Scientist: A phenylalanine on one of the target's strands sits between two helices of my 63-residue minibinder. The target is a DUF1579 domain-containing protein from a Verrucomicrobiales bacterium: MLGCAFAPQIQAQASLADRIAEAQAEWLIKSWEGDVDGSKVSLSFKWVIEGHVIASHFKGNNSESFSLIAVNPESGEVEQTGYNKDGKKNTGSWGPKDEMPFLKLTSKDGEGNSQTMGVGFRLIDENNLELQIFNVDANGTVADFSEFSLEMKSVKAKKKI

The starting binder is: MSEEAKEILKKINAKNMSFSELMEFLKAIMKNSKGKGKDKKKDRRSLAAFLLLLLFFGGSDVQ

Predicted structure:
Amino acid sequence: MLGCAFAPQIQAQASLADRIAEAQAEWLIKSWEGDVDGSKVSLSFKWVIEGHVIASHFKGNNSESFSLIAVNPESGEVEQTGYNKDGKKNTGSWGPKDEMPFLKLTSKDGEGNSQTMGVGFRLIDENNLELQIFNVDANGTVADFSEFSLEMKSVKAKKKI
Amino acid sequence: MSEEAKEILKKINAKNMSFSELMEFLKAIMKNSKGKGKDKKKDRRSLAAFLLLLLFFGGSDVQ
Repeated sequence: MLGCAFAPQIQAQASLADRIAEAQAEWLIKSWEGDVDGSKVSLSFKWVIEGHVIASHFKGNNSESFSLIAVNPESGEVEQTGYNKDGKKNTGSWGPKDEMPFLKLTSKDGEGNSQTMGVGFRLIDENNLELQIFNVDANGTVADFSEFSLEMKSVKAKKKI
Repeated sequence: MSEEAKEILKKINAKNMSFSELMEFLKAIMKNSKGKGKDKKKDRRSLAAFLLLLLFFGGSDVQ
């Protein structure tokens, strides 16, 4: 099967929904939950502007981050920008790695230095994913193998009527 | 969260580590905890991932 890049060569600016469909990554757009050492961690993705903007919400212990994912109209890349509870900014870009959705995520420390990690989302089965964390070196090269990983289960969202 | 995880987090917060140093620190902790006596390999890999996510996205106080 051909390796299709996350950013195929499309003449018109494809919507975020079109890009996700082309990457066969619609499965990611839901709520996920893990239990690590008795503590809950959750990560959810949901459309907030249908077809164009996804909100990503991370929660764990006293840690929280809220992000928006959208196509950057100037670069054509799928970008993520978010903020944590202290107002610190994290930015990232989405692309493919080994046929899984992959986020290269950057934050700045208090001295302006940038720190980057890779986050892969490997689908185990319809209700389980493996979130994988990769080292990214100073040249921006992502390691071949994840350093750490945790499993998350999909959470059935209840629609309030 | 276990007391062990809280102790690891305290050490991380007390040290001014670069991200590379943090990754190596967590890897070293995982190696040492794989010694004899660990009857459960209970996701030390998952604990490291969890702590890293908390620190990357978290504020200065993640207790």

Colleague: That is target Phe148, between binder helices 2 and 3. All structures and effects here come from computation, not experiment. Each candidate is compared with the template, the best design so far.

Scientist: Is F57M deleterious to binding?

Colleague: No, it is predicted to be neutral, so the template stays. On helix 3, methionine keeps the ring's contacts with target Phe58 and Leu105, suggesting a flexible hydrophobic chain can serve here.

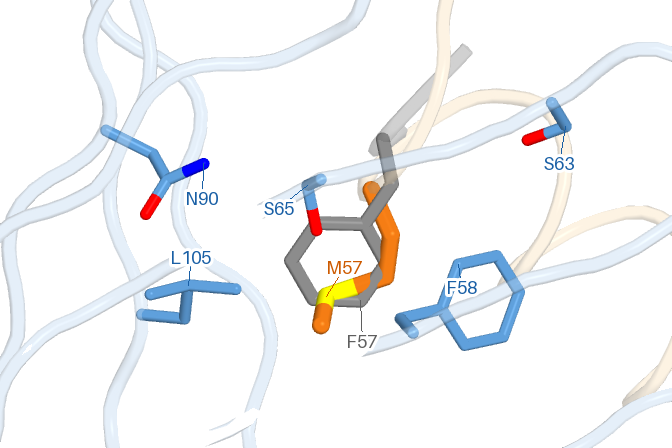
F57M, old side chain gray and new orange, with target Phe58, Ser65 and Leu105 in blue. Only one of the repeated predictions is pictured each time, with dashes for its possible hydrogen bonds; only those that persist from model to model count as bonds in the text.

Scientist: I only have budget for improvements. Does S2D+A49R+F50Y qualify?

Colleague: It doesn't; predicted binding drops sharply. No reliable pose emerges. In the template, binder Ser2 hydrogen-bonds to target Asp37, Ala49 nestles against target Phe148 and Leu150, and Phe50 covers target Val36 and Val41. Arginine may not fit alanine's space.

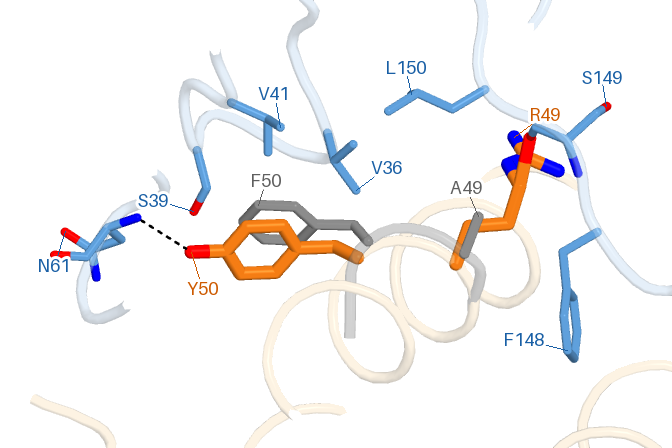
F50Y and A49R with target Val36, Val41, Phe148 and Leu150.

Scientist: Would dropping K27R+A49S+F56H mean missing a better binder?

Colleague: No, drop it; modelled binding declines. Binder Arg27 keeps the salt bridge to target Glu147. Ser49 and His56 gain hydrogen bonds to the target backbone but give up packing on its Phe148 and Leu105, respectively, probably a poor trade.

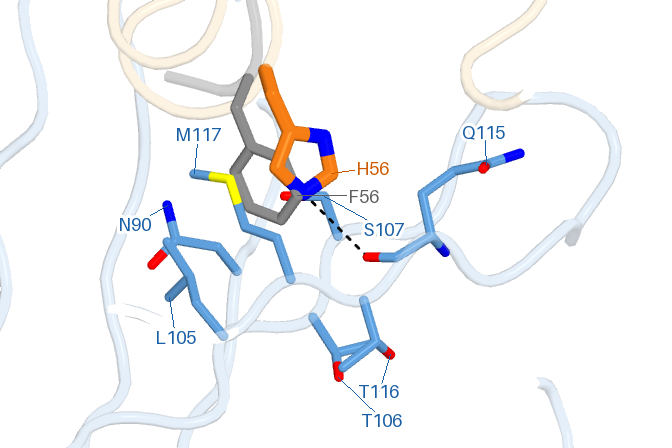
F56H with target Leu105, Gln115 and Met117.

Scientist: Does the binder do better with K27V+A48H+L52E?

Colleague: No, it is predicted to be far worse. All three original residues touch target Phe148, and the candidate cannot be placed with confidence. Burying glutamate where binder Leu52 meets target Ile133 could be costly.

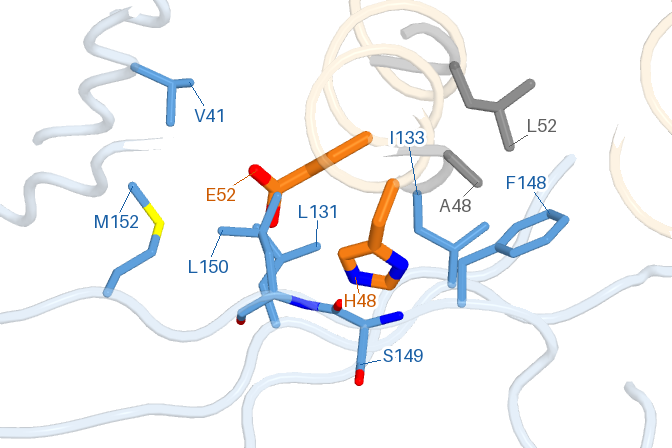
L52E and A48H laid onto the earlier pose, with target Ile133 and Phe148.

Scientist: Is F19I+L26F+S46A predicted to be the better binder?

Colleague: Yes, predicted better, and it becomes the template. On helix 2, Ile19 adds a backbone hydrogen bond to target Gln115, while Phe26 offers target Phe148 an aromatic partner. Binder Ala46 loses serine's hydrogen bonds to target Ser149. No substitution can be credited alone.

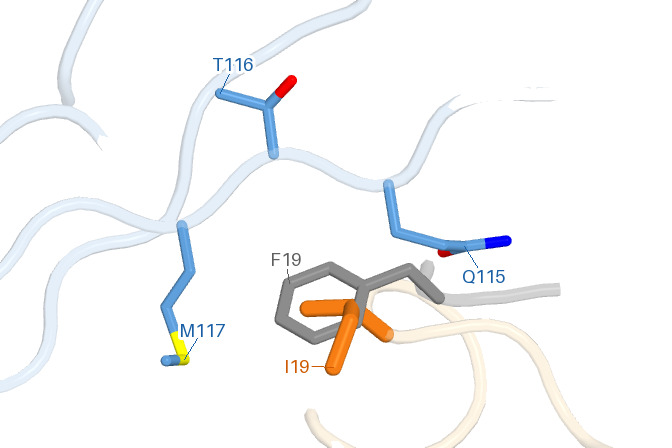
F19I with target Gln115, Thr116 and Met117.

Scientist: Is M23F deleterious?

Colleague: No, its computed effect is neutral, and it isn't kept. The ring on helix 2 gains target Ile133 and Glu147 but leaves Met117, perhaps an even exchange.

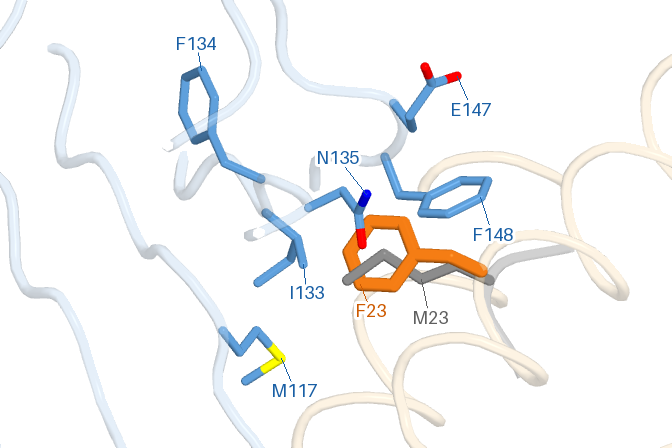
M23F with target Met117, Ile133, Glu147 and Phe148.

Scientist: Does F26D+R45E+V62A earn a place in my budget?

Colleague: It doesn't; expected binding falls steeply. There is no dependable pose. Binder Phe26 and Arg45 both lean on target Phe148, whose ring probably suits carboxylates poorly. Binder Val62 only grazes target Asn61 and Asn62.

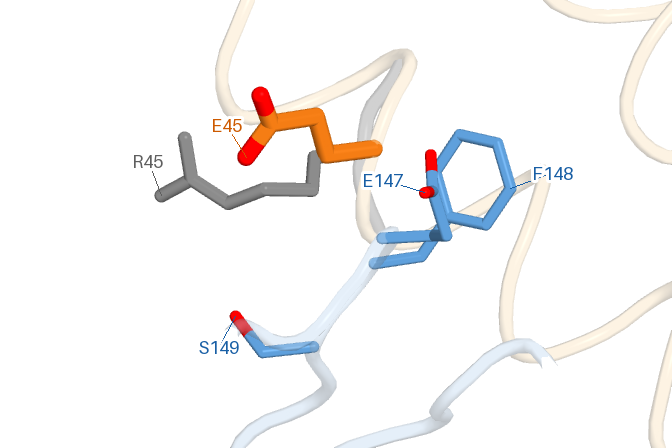
R45E with target Glu147, Phe148 and Ser149.

Scientist: I'm tempted to drop L54R+F56E+V62L. Would I miss anything?

Colleague: No; predicted binding is much weaker. The pose is uncertain. Charges replace binder Leu54, which rests on target Phe58, and binder Phe56, which covers target Leu105 and Met117. That likely matters more than the peripheral V62L.

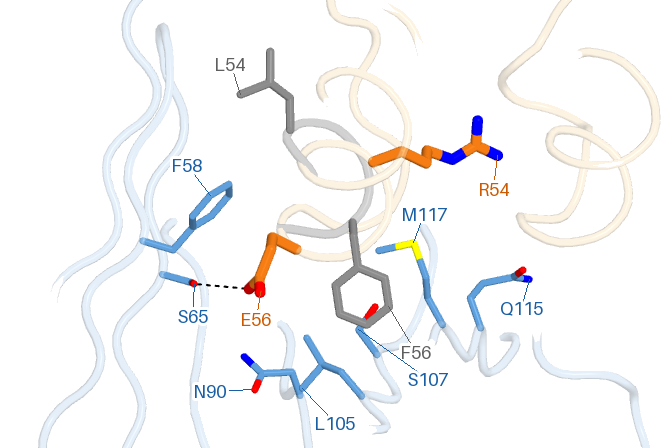
F56E and L54R with target Phe58, Leu105 and Met117.

Scientist: Is binding better with F26W+A46I+Q63S?

Colleague: No, it is modelled as far worse. Binder Trp26 still meets target Phe148, Ile46 packs against target Val36, and Ser63 loses a hydrogen bond to target Asn62. These contacts don't explain so large a decline.

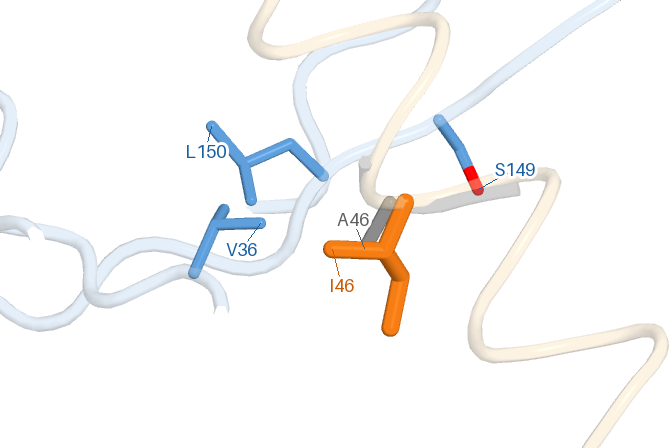
A46I with target Val36, Ser149 and Leu150.

Scientist: Is F50L+L52F+F56M predicted to beat the template?

Colleague: No, predicted much worse. Binder Leu50 loses target Ser39, Phe52 trades target Ile133 for Met117, and Met56 leaves target Ser107. All remain hydrophobic, so shape seems to matter too.

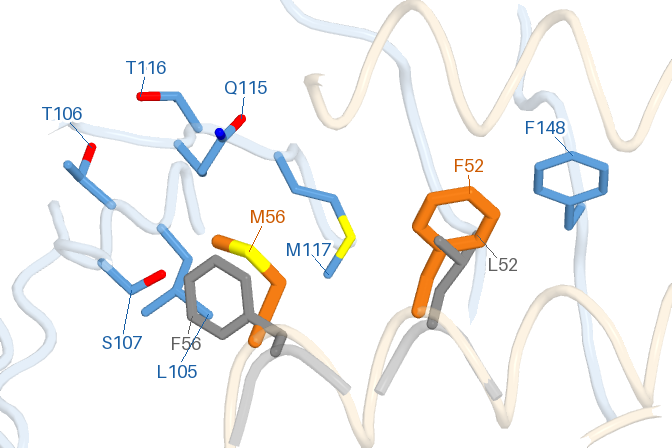
F56M and L52F with target Leu105, Ser107, Met117 and Phe148.

Scientist: Does I19N+K27N+F50R harm binding?

Colleague: Yes, severely, in the prediction. No convincing pose remains. The original side chains pack against target Gln115, Phe148 and the Val36 patch, respectively, and polar or charged replacements presumably cover them poorly.

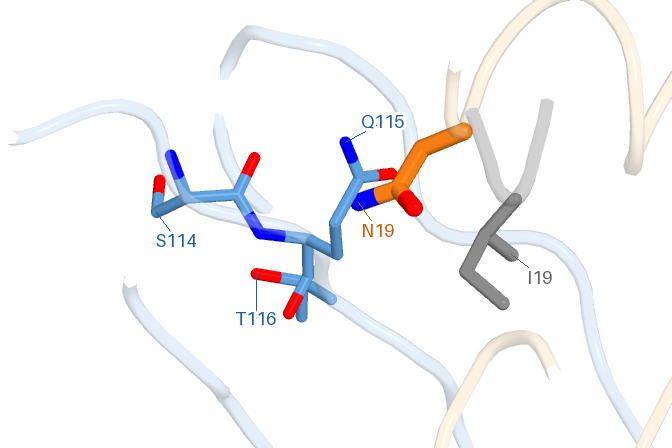
I19N laid onto the earlier pose, with target Ser114, Gln115 and Thr116.

Scientist: Does L54K qualify as an improvement?

Colleague: It doesn't; computed binding goes far down. Leucine lies against target Phe58, Gly60, Asn61 and Ser63, whereas lysine finds no lasting contact and the binder shifts. This lone substitution suggests the spot needs a nonpolar anchor.

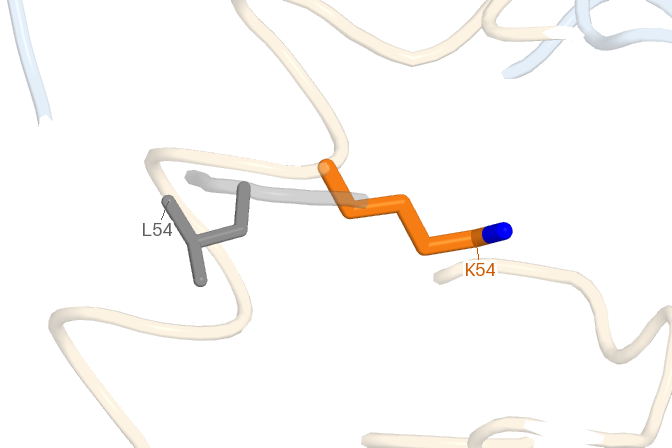
L54K, with the old binder laid onto the new pose and no target residue near enough to draw.

Scientist: Would I lose a better binder by dropping A46K+F50K+L54F?

Colleague: No, drop it; predicted binding declines greatly. Binder Lys46 only brushes the target, as alanine does, and Phe54 keeps most of leucine's contacts. Lys50 brings charge against target Val36 and Val41, a plausible but unisolated cause.

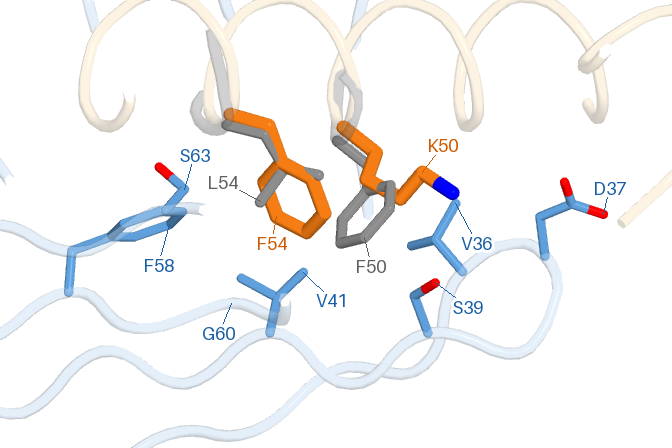
L54F and F50K with target Val36, Val41, Phe58 and Gly60.

Scientist: Does it bind better with L55A?

Colleague: Yes, it is predicted better and becomes the template. Neither side chain at this helix 3 position holds a target contact, so the effect is presumably indirect. Nearby, binder Phe50 reaches target Asn61 and the Phe56 backbone bonds to target Asn84, though other contacts lapse.

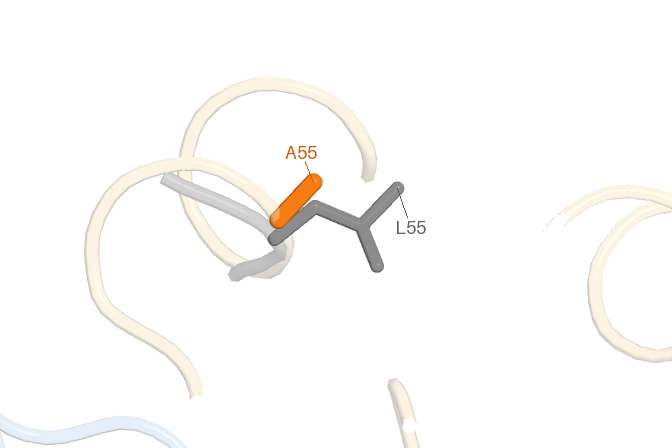
L55A, with no target residue near enough to draw.

Scientist: Is A48I+L53I+F56T the better binder here?

Colleague: No, predicted far worse. Both isoleucines keep their predecessors' partners, but binder Thr56 retains only target Met117 from the broad patch under phenylalanine. Losing that ring is the likeliest reason.

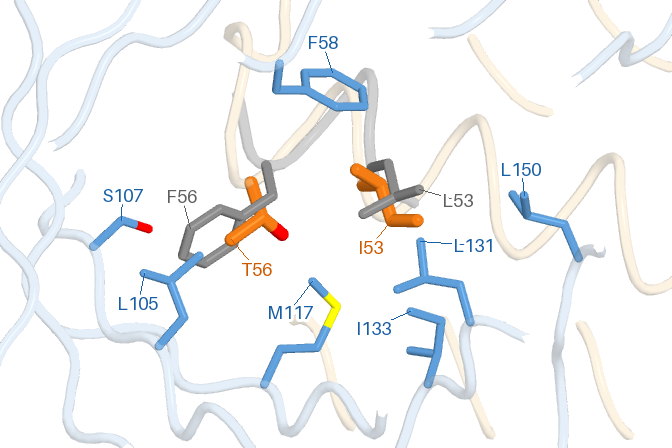
F56T and L53I with target Phe58, Leu105, Met117 and Leu131.

Scientist: Is K27R+F50Y+F56V deleterious?

Colleague: Yes, it is modelled as deleterious. Binder Arg27 forms a salt bridge with target Glu147, and Tyr50 hydrogen-bonds to the backbone of target Asn61. Val56 keeps only target Leu105 and Met117, which may outweigh those gains.

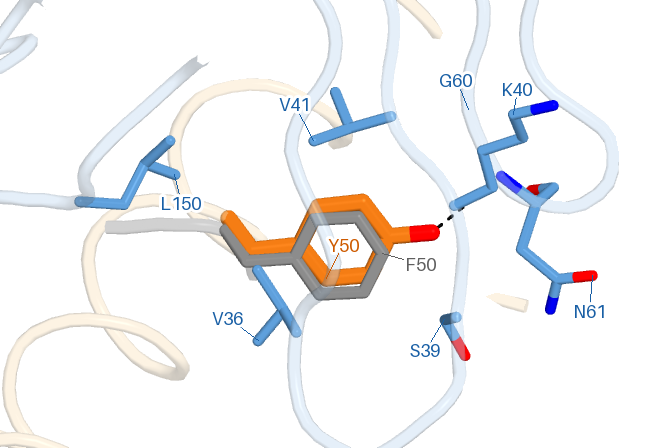
F50Y with target Val36, Ser39, Val41 and Asn61.

Scientist: Does K27R alone qualify for my budget?

Colleague: It doesn't; predicted binding is flat, so the template stays. Arginine gains a salt bridge to target Glu147 but loses lysine's packing against target Phe148, and the two may cancel.

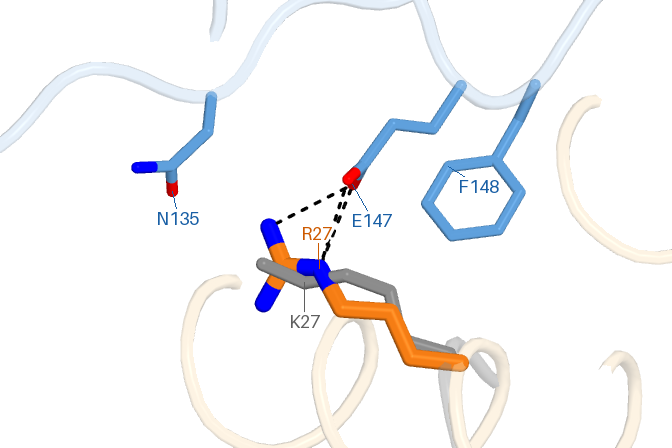
K27R with target Asn135, Glu147 and Phe148.

Scientist: I'm tempted to drop M23F+K27R+A48L. Would I miss a better binder?

Colleague: Yes, keep it; it is predicted to bind better and becomes the template. Binder Phe23 reaches target Ile133, Arg27 pairs with target Glu147, and Leu48 offers target Phe148 more nonpolar surface than alanine. M23F and K27R are each neutral alone, the former on an earlier template, so either Leu48 or the combination may be responsible.

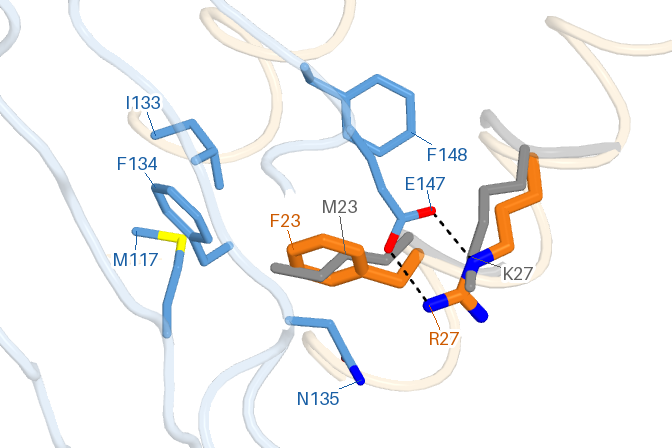
M23F and K27R with target Ile133, Phe134, Glu147 and Phe148.

Scientist: Which design comes out best overall?

Colleague: That one, carrying F19I+M23F+L26F+K27R+S46A+A48L+L55A. Its interface is confidently modelled, and its predicted binding is far better than the start's: MSEEAKEILKKINAKNMSISELFEFFRAIMKNSKGKGKDKKKDRRALLAFLLLLAFFGGSDVQ

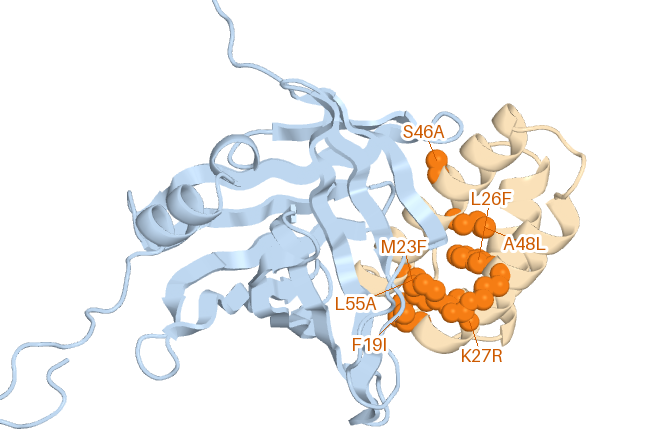
The final complex, target pale blue and binder pale orange, with side chains that differ from the start as orange spheres.

Scientist: So what does this target want from a binder?

Colleague: The predictions favor a nonpolar collar around target Phe148, made of binder Phe23, Phe26, Leu48, a small Ala49 and Leu52, with Arg27 meeting target Glu147 at the rim. Along helix 3, they favor Phe50 over the target's valines, Leu53 against target Phe58, Leu54 by target Gly60, and Phe56 across target Leu105 and Met117. Binder position 57 accepts phenylalanine or methionine, and position 55 does better with alanine than leucine.

They disfavor lysine at binder position 54 and, on evidence from combined substitutions only, charges at 26, 49, 50 and 52 or smaller or polar residues at 56. Extra hydrogen bonds don't appear to repay lost hydrophobic packing.